# Mutating a minibinder against the glycerol-3-phosphate regulon repressor

Our starting design is a 93-residue minibinder that lays its first strand and first helix against the glycerol-3-phosphate regulon repressor from Enterobacteriaceae.

Target sequence: MTIIGGRIDDSSQSCIGDHGRRLLQTIWPDLAFVSCNGWDLEKGITAPTEEKAALKRDLMANARRRILLADSSKYGAWSLFNIAPLASLTDIVTDAHLPDKTREALETLSPQLIIAD

Starting binder sequence: GRSSLYILITDEFFSDDDKASMIKFAAAALKRIFKEEGKEIDVEEIIKALYKAQNFDDDDDDDDDDHFIRAEFYVDDDGSRVPVFFFAFYDEH

Folding the sequences together gives this model.
């Protein structure tokens, strides 16, 4: 049975952890899409558990484009574990509800800011 | 076009609470990035592949283990089909 877009076709890992992260260290993706539980100019992107944060760091580490998909309502919030600073991203995608001052501040950073809708 | 496209996502991408927003955001990113690179890749085909990867009407369940899933899709780029590889990591419930 296939749930996500096809069949598992080779040495897929059955869990997230050291094995999955070691596999991520051997590939070079074109695009890595990541989400977060909170994002902020000062604190960067964050996650509620160390395991999720480590996975997302490894997911982005070798990717050519590192793209945050982040709801504007989560801006200014953070969780316990740091994933990465915003400046380490190549792109940030959010929605049009982001306050103008926040959008202007983000536009001074290196990541490309993309407004969906 | 001619190069493969390798896209890495996590299972959070397909959570019921956020999936419509995440897909919308991913589409906006893809449109912007491909335009900048001069590529004529059909973003709607990529979005269809992302929706297809979610397969939410499946009665038959997967095992409850975390998985790394690789999926292959194809999109058109100037009359050529470009393979798109999704690598998804998901968590047990």
């Amino acid at each position: 049975m296939t749930i996500i877009g096809g069949r598992i076709d080779d040495s897929s890992q059955s869990c997230i952890g050291d094995h999955g992260r070691r596999l991520l260290q051997t590939i070079w993706p074109d695009l890595a899409f990541v989400s977060c539980n909170g994002w902020d100019l000062e604190k960067g992107i964050t996650a509620p558990t160390e395991e999720k944060a480590a996975l997302k760091r490894d997911l982005m580490a070798n990717a050519r484009r590192r793209i945050l998909l982040a709801d504007s309502s989560k801006y200014g919030a953070w969780s316990l574990f740091n994933i990465a600073p915003l400046a380490s991203l190549t792109d940030i995608v959010t929605d049009a509800h982001l306050p103008d001052k926040t959008r202007e501040a983000l536009e001074t950073l290196s990541p490309q800011l993309i407004i969906a809708d | 076009g001619r190069s493969s496209l390798y896209i890495l996502i996590t299972d959070e991408f397909f959570s019921d609470d956020d999936k419509a927003s995440m897909i919308k955001f991913a589409a906006a990113a893809l449109k912007r990035i491909f335009k900048e690179e001069g590529k004529e890749i059909d973003v709607e085909e990529i979005i269809k592949a992302l929706y297809k990867a979610q397969n939410f009407d499946d009665d038959d369940d997967d095992d409850d283990d975390d998985h790394f899933i690789r999926a292959e899709f194809y999109v058109d780029d100037d009359g050529s089909r470009v393979p798109v590889f999704f690598f998804a990591f998901y968590d047990e419930h």

The binder's first strand pairs with a target strand through backbone hydrogen bonds from Tyr6 and Leu8. Binder Ile7, Ile9, Phe13, Ala26 and Leu30 gather around target Phe33. On the binder's first helix, Phe25 rests on a patch that includes target Leu69, Val93 and Ala116. Salt bridges line the edges, including those from binder Glu12 to target Lys52 and Lys56.

Nothing here has been assayed: every structure and every effect on binding is a model's prediction. Each step mutates the parent sequence, meaning the best design so far, and all mutations are in the binder.

## Step 1: His67Gln/Arg70Trp

Relative to the parent sequence, His67Gln/Arg70Trp is predicted to bind about the same. Loop position 67 has no steady target contact before or after. Arg70, on the second strand, only grazes target Arg7 and Ile8, and tryptophan finds no lasting partner, so there seems little to gain or lose.

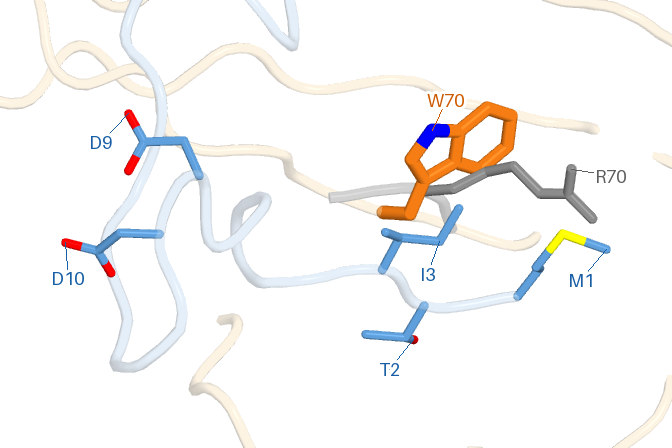
Arg70Trp near target Met1, Thr2, Ile3, Asp9 and Asp10, with the old side chain in gray, the new one in orange and target residues in blue. In every panel, a dashed line is a polar contact in that particular model; the text goes by what most predictions agree on, which may be fewer bonds.

## Step 2: Arg32Leu/Asp60Phe/Asp66Trp

For predicted binding, Arg32Leu/Asp60Phe/Asp66Trp is inconsequential. On the first helix, Arg32 hydrogen-bonds to target Gln112 and lies against Ile114, while leucine keeps only the Ile114 contact. Both new loop aromatics stay off the target. The binder shifts and its Arg2 gains a salt bridge to target Asp30, which may offset the loss.

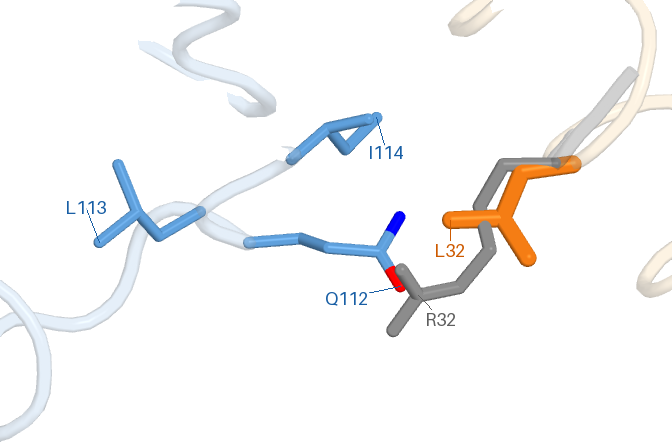
Arg32Leu beside target Gln112, Leu113 and Ile114.

## Step 3: Leu8Val/Leu30Ile/Asp66His

Leu8Val/Leu30Ile/Asp66His comes out as probably indistinguishable from the parent sequence in the model. The shorter Val8 loses target Ala32 but keeps Pro29, Leu59 and the backbone pairing. Ile30 meets target Phe33 as leucine does, and position 66 remains out of contact. These conservative swaps appear to preserve what matters.

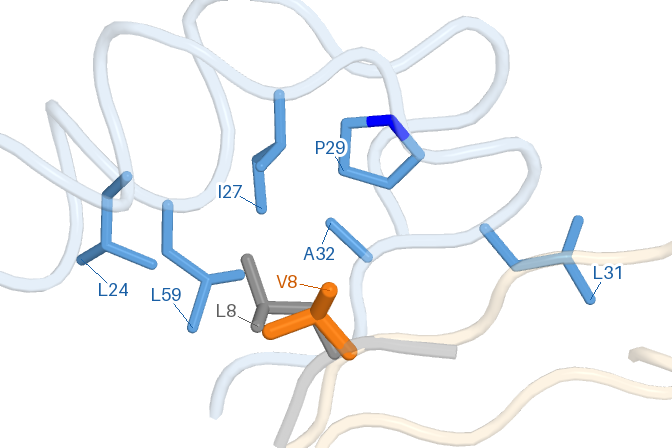
Leu8Val among target Leu24, Ile27, Pro29, Leu31, Ala32 and Leu59.

## Step 4: Glu12Gln/Phe14Met/Phe89Leu

Modelled with the target, the Glu12Gln/Phe14Met/Phe89Leu variant seems no different as a binder. Neutral Gln12 gives up the loop's salt bridges to target Lys52 and Lys56 and its hydrogen bond to Ser35. Positions 14 and 89 have no steady contact either way. The bridges may be worth little here, as is common where water competes for charges.

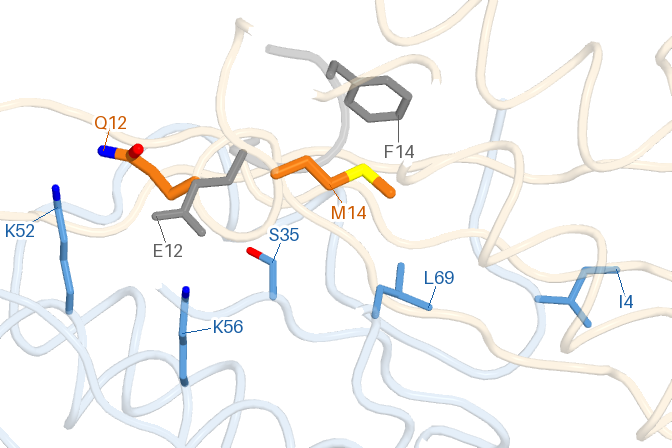
Glu12Gln and Phe14Met with target Ile4, Ser35, Lys52, Lys56 and Leu69.

## Step 5: Glu12Asp/Phe13Leu

Compared with the parent sequence, Glu12Asp/Phe13Leu is predicted to bind better. The shorter Asp12 keeps only the salt bridge to target Lys56. Leu13 retains phenylalanine's contacts with target Phe33 and Leu69 and adds Val34. As the binder resettles, its Thr10 reaches target Leu55 and its Leu50 reaches Phe33, though Ala26 leaves that ring.

A more compact loop may let the surfaces fit more closely, but neither mutation can be credited alone. Both carry forward into the new parent sequence.

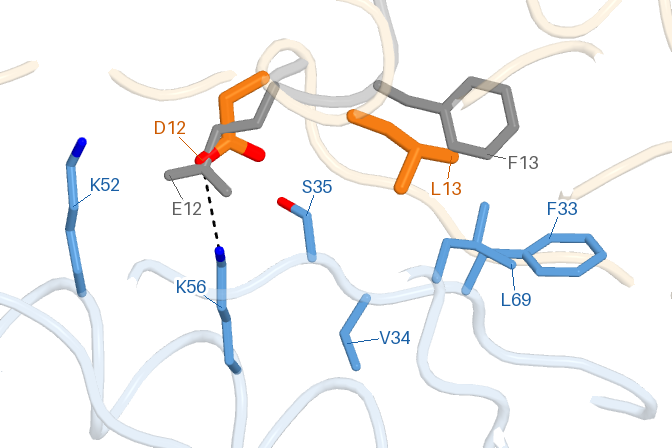
Glu12Asp and Phe13Leu with target Phe33, Val34, Ser35, Lys52, Lys56 and Leu69.

## Step 6: Tyr6Arg/Asp66Ile

The modelled effect of Tyr6Arg/Asp66Ile on binding is harmful. Arg6 keeps the first strand's backbone hydrogen bonds but loses tyrosine's packing against target Pro29 and Asp30. Ile66 makes no steady contact. The binder also moves, parting its Ile33 from target Ile67 and its Glu37 from target Arg65, so the cost may be spread across the interface.

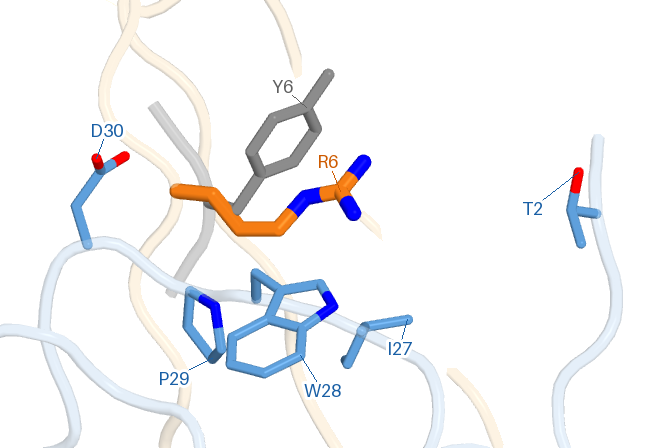
Tyr6Arg near target Thr2, Ile27, Trp28, Pro29 and Asp30.

## Step 7: Tyr6Arg/Tyr90Lys

With Tyr6Arg/Tyr90Lys, predicted binding is much like that of the parent sequence. Arg6 again loses the tyrosine packing, but now forms a salt bridge with target Asp30. In a later loop, Lys90 drops tyrosine's contact with target Ile4. The new charge pair may compensate; at any rate, arginine at position 6 is not always costly.

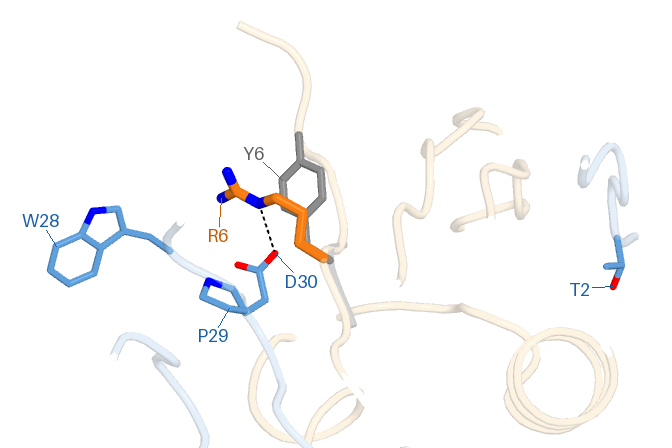
Tyr6Arg near target Thr2, Trp28, Pro29 and Asp30.

## Step 8: Arg2Asn/Asp60Met/Tyr90Leu

The Arg2Asn/Asp60Met/Tyr90Leu variant looks neither stronger nor weaker in the modelled complex. Loop positions 2 and 60 have no steady contact before or after. Leu90, like Lys90, lets go of target Ile4, which suggests that this contact is dispensable.

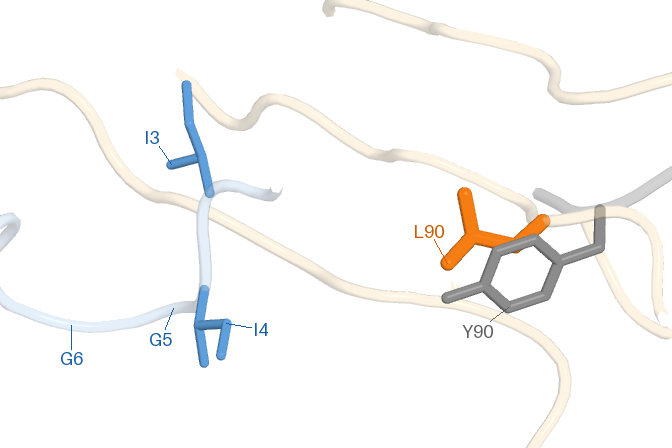
Tyr90Leu beside target Ile3, Ile4, Gly5 and Gly6.

## Step 9: Asp18Glu/Glu72Ala

Against the parent sequence, Asp18Glu/Glu72Ala is expected to bind worse. Glu18 preserves the loop's salt bridge to target Lys74. On the second strand, Ala72 trades glancing contacts with target Ser11, Ser12 and Gln13 for packing on Cys15. Neither local change explains the drop. A likelier cause is the shifted pose, in which binder Leu5 and Tyr6 lose packing and hydrogen bonds with target Asp30.

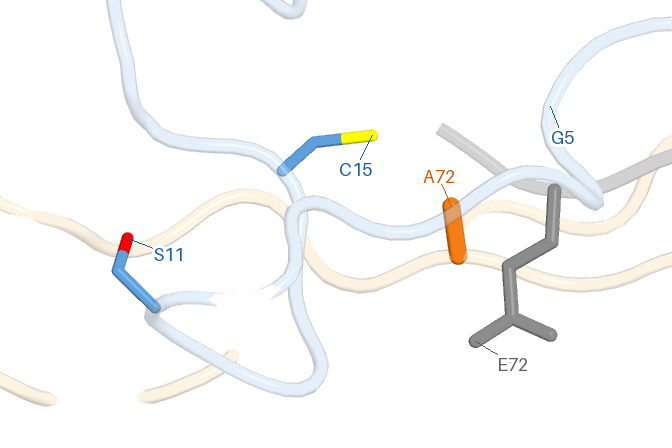
Glu72Ala with target Gly5, Ser11 and Cys15.

## Step 10: Tyr6Arg/Met22Leu/Ile69Leu

Tyr6Arg/Met22Leu/Ile69Leu is predicted to be detrimental to binding. Arg6 again bridges to target Asp30. On the first helix, Leu22 keeps target Leu69 but loses Ala70, and the binder's new Leu69 loses target Ile4 and Ile8. Binder Leu13 also slips off target Phe33 and Val34. Since Arg6 is tolerated in step 7, these other packing losses are plausible contributors.

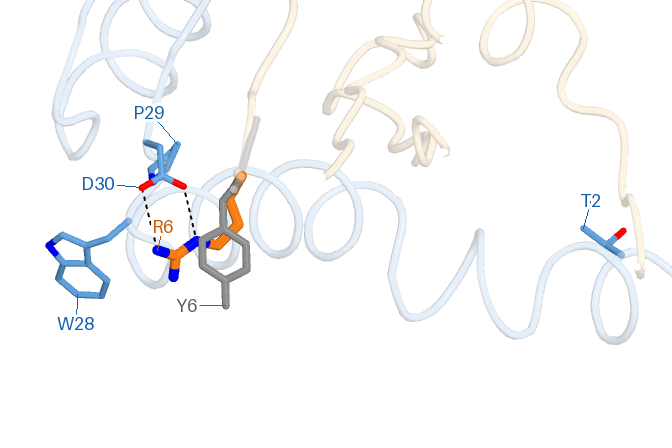
Tyr6Arg alongside target Thr2, Trp28, Pro29 and Asp30.

## Step 11: Arg2Gln/Glu72Thr/Asp78Asn

The model puts Arg2Gln/Glu72Thr/Asp78Asn roughly level with the parent sequence. Position 2 stays off the target, and Thr72 merely brushes target Asp10. Asn78 removes a negative loop charge near target Glu51, but relieving that possible repulsion brings no evident gain. Position 72 apparently does not require glutamate.

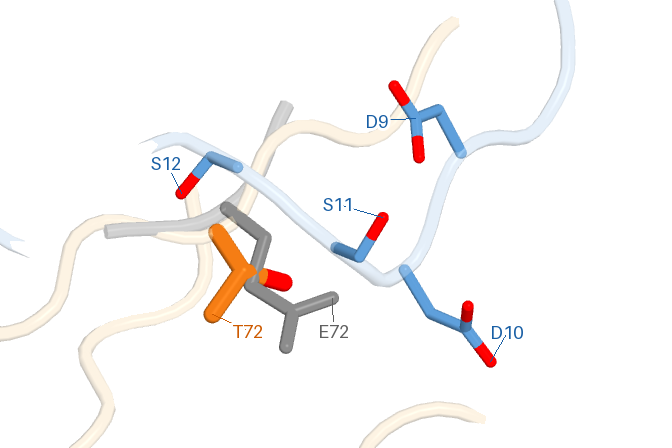
Glu72Thr near target Asp9, Asp10, Ser11 and Ser12.

## Step 12: Ile7Leu/Leu30Tyr/Ala88Asp

In the modelled complex, the Ile7Leu/Leu30Tyr/Ala88Asp variant appears to be a far weaker binder. Leu7 keeps target Leu31 and Phe33, and the larger Tyr30 now touches both, while binder Leu13 loses Phe33. Asp88, on the third strand, has no steady target contact. Tyrosine may crowd the hydrophobic cluster, or aspartate, a poor strand former, may unsettle the fold. The contacts alone do not explain so large a drop.

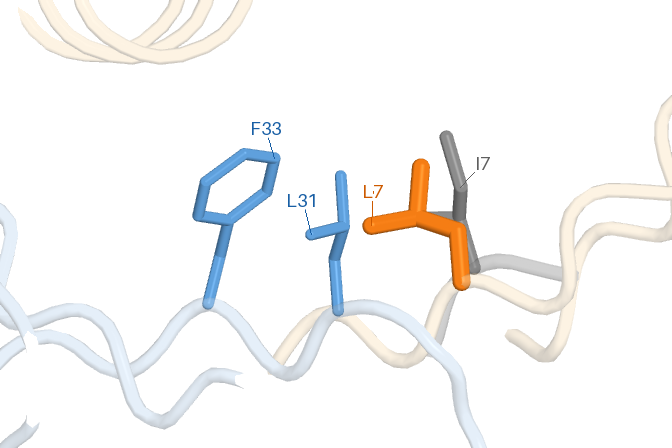
Ile7Leu against target Leu31 and Phe33.

## Step 13: Phe25Ile/Ala26Gly/Leu50Phe

Relative to the parent sequence, Phe25Ile/Ala26Gly/Leu50Phe is predicted to bind less well. Ile25 covers less of the patch under the first helix, losing target Ala70 and Ala116. Gly26 gives up a light touch on target Phe33 and may make the helix floppier. On the second helix, Phe50 fails to keep leucine's contact with Phe33. All of these could contribute.

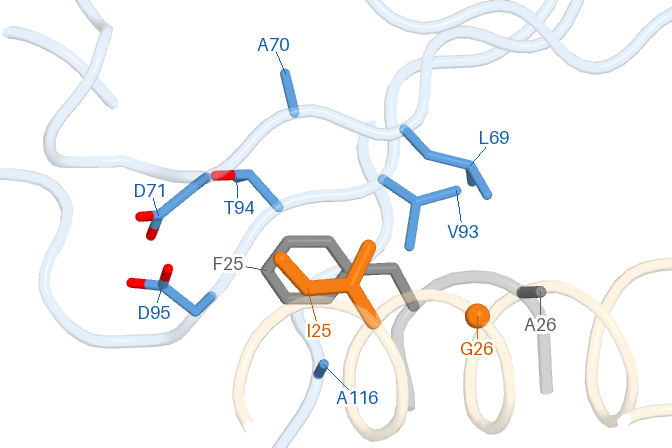
Phe25Ile and Ala26Gly with target Leu69, Ala70, Asp71, Val93, Thr94, Asp95 and Ala116.

## Step 14: Ile9Val/Phe25Asp

For binding, Ile9Val/Phe25Asp is computed to be harmful. Val9 still meets target Phe33 from the first strand, but Asp25 retains only Val93 of phenylalanine's broad footprint. A small acid probably suits this site poorly, since it covers little nonpolar surface and brings negative charge toward target Asp71 and Asp95.

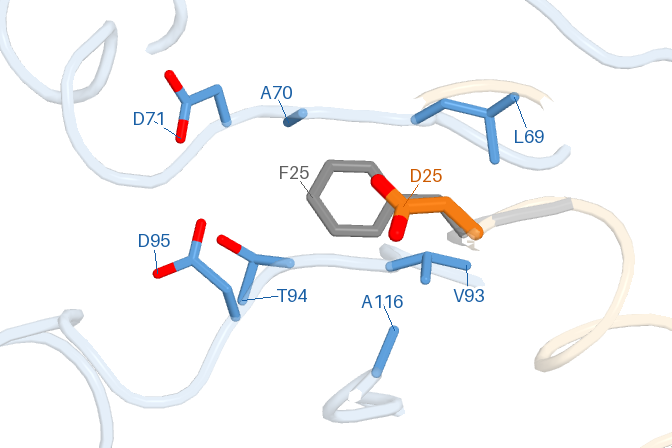
Phe25Asp with target Leu69, Ala70, Asp71, Val93, Thr94, Asp95 and Ala116.

## Step 15: Phe25Trp/Ala71Arg/Val84Thr

Phe25Trp/Ala71Arg/Val84Thr comes out as probably far looser than the parent sequence in the model. Trp25 keeps phenylalanine's contacts except target Thr94. On the second strand, Arg71 loses a faint contact with target Ile8; on the third, the more polar Thr84 keeps target Leu55 but loses Leu59. Binder Thr10 and Val75 also leave Leu55. The larger ring may displace the binder, though either strand mutation could matter as much.

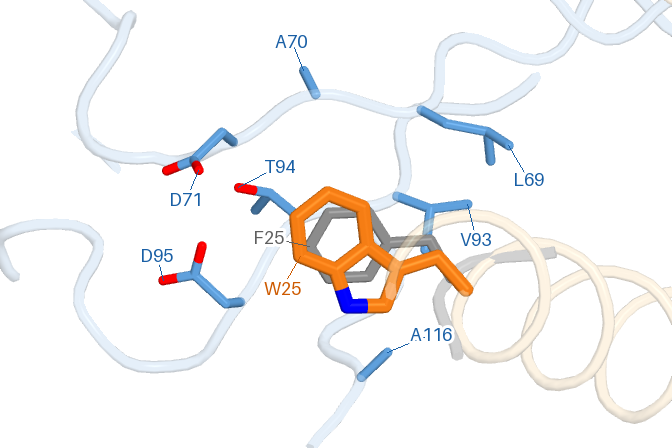
Phe25Trp with target Leu69, Ala70, Asp71, Val93, Thr94, Asp95 and Ala116.

## Step 16: Ala26Ser/Tyr74His/Val75Ala

Modelled on the target, the Ala26Ser/Tyr74His/Val75Ala variant is seemingly a weaker binder. Ser26 grazes target Phe33 and Leu69 much as alanine does. The second strand changes more: His74 loses the backbone hydrogen bond to target Cys15, and the small Ala75 loses valine's packing on target Arg21 and Leu55. Detaching this strand is a reasonable explanation.

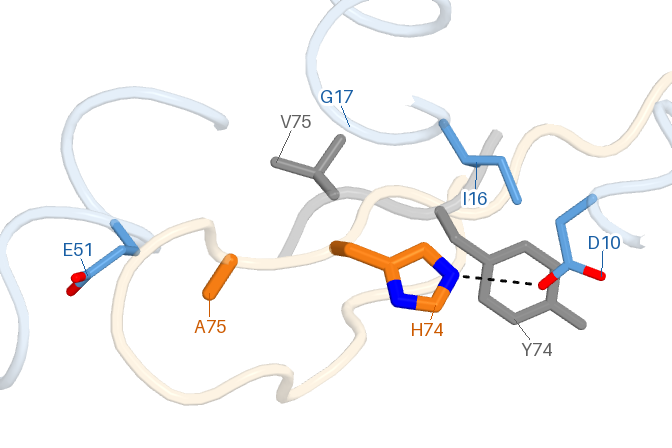
Tyr74His and Val75Ala, with the old binder laid onto the new pose, near target Asp10, Ile16, Gly17 and Glu51.

## Step 17: Ala29Val/Leu50Tyr

Compared with the parent sequence, Ala29Val/Leu50Tyr is expected to bind worse. On the first helix, Val29 turns alanine's light contacts with target Phe33, Ile67, Val93 and Ile114 into real packing. However, Tyr50 loses Phe33, as does binder Leu13 when the pose shifts. Valine may wedge the helix outward, or position 50 may suit an aromatic poorly. Filling one spot does not guarantee a better overall fit.

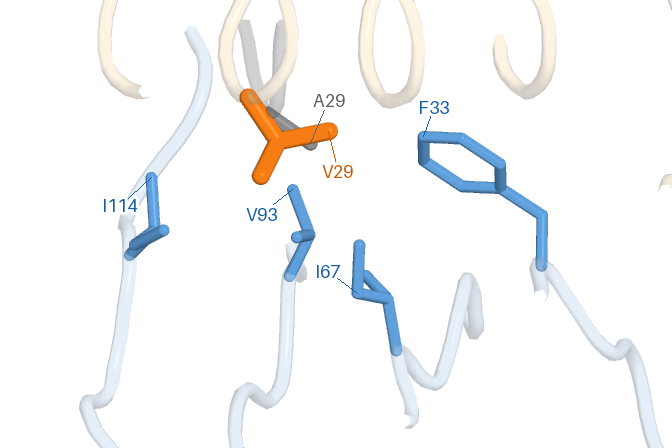
Ala29Val among target Phe33, Ile67, Val93 and Ile114.

## Step 18: Leu5Ile/Asp61Ala/Phe85Arg

The predicted effect of Leu5Ile/Asp61Ala/Phe85Arg on binding is beneficial. Ile5 lies against target Asp30 as leucine does, and neither loop position 61 nor third-strand position 85 has steady contact before or after. The binder shifts: its Phe89 reaches target Gly20, and Ala26 and Ala29 settle onto target Phe33 while Leu50 leaves it.

The mutated residues' own contacts do not explain the gain, which may come indirectly, for instance from isoleucine's preference for strands. All three mutations join the parent sequence.

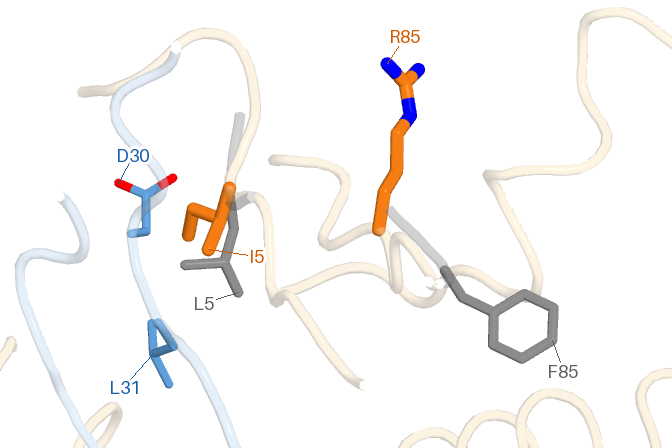
Leu5Ile and Phe85Arg, shown with target Asp30 and Leu31.

## Step 19: Phe25Thr/Ala28Asp/Tyr90Glu

Phe25Thr/Ala28Asp/Tyr90Glu is modelled as probably looser than the parent sequence. The small Thr25 keeps only target Ala116, and Asp28 loses alanine's contact with that same residue. Binder Lys24 also comes away from target Ala116 and Asp117. Glu90 still touches target Ile16 as tyrosine does, so the weakened grip of the first helix is the likelier cause.

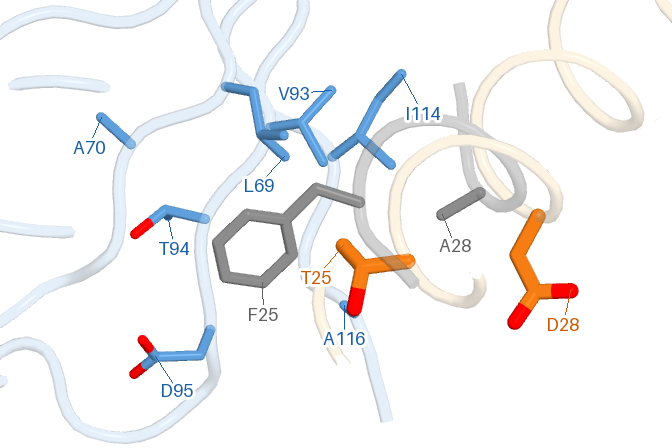
Phe25Thr and Ala28Asp with target Leu69, Ala70, Val93, Thr94, Asp95, Ile114 and Ala116.

## The resulting design

The best design overall is the one from step 18, carrying Leu5Ile/Glu12Asp/Phe13Leu/Asp61Ala/Phe85Arg. It is predicted to bind far better than the starting design, and the model is confident in its interface.

Final binder sequence: GRSSIYILITDDLFSDDDKASMIKFAAAALKRIFKEEGKEIDVEEIIKALYKAQNFDDDDADDDDDHFIRAEFYVDDDGSRVPVRFFAFYDEH

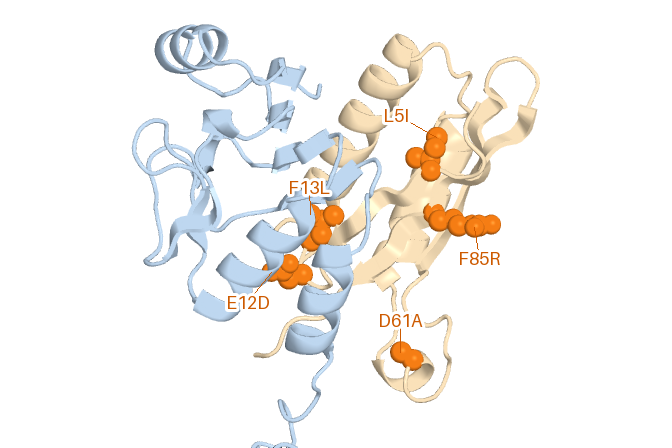
The whole final complex, with the target in pale blue, the binder in pale orange and side chains that differ from the start as orange spheres.

## What this target wants from a binder

The predictions favor a binder strand that pairs with target Asp30, Leu31 and Phe33 through the backbone at positions 6 and 8. Around target Phe33, they favor aliphatic side chains: isoleucine at binder positions 7 and 9, leucine at 13 and 30, and small alanines at 26 and 29. Valine at 8 and isoleucine at 30 appear tolerable.

On the first helix, phenylalanine is the favored residue at 25, spanning target Leu69, Val93 and Ala116. Every variant that replaces it is predicted to bind worse, although each carries other mutations too. In the best design, binder Phe89 adds another hydrophobic patch against target Gly20, Leu23, Leu24 and Leu59.

Polar contacts at the rim look more negotiable. The best design pairs binder Asp12 with target Lys52 and Lys56, and binder Arg32 with target Gln112, yet variants lacking such contacts can hold level.

The predictions argue against small or polar residues at binder position 25, and they warrant caution with extra bulk at 25, 29, 30 or 50 and with mutations that pull positions 74, 75 or 84 off the target. Above all, they favor designs in which the paired strand and the hydrophobic contacts stay seated together.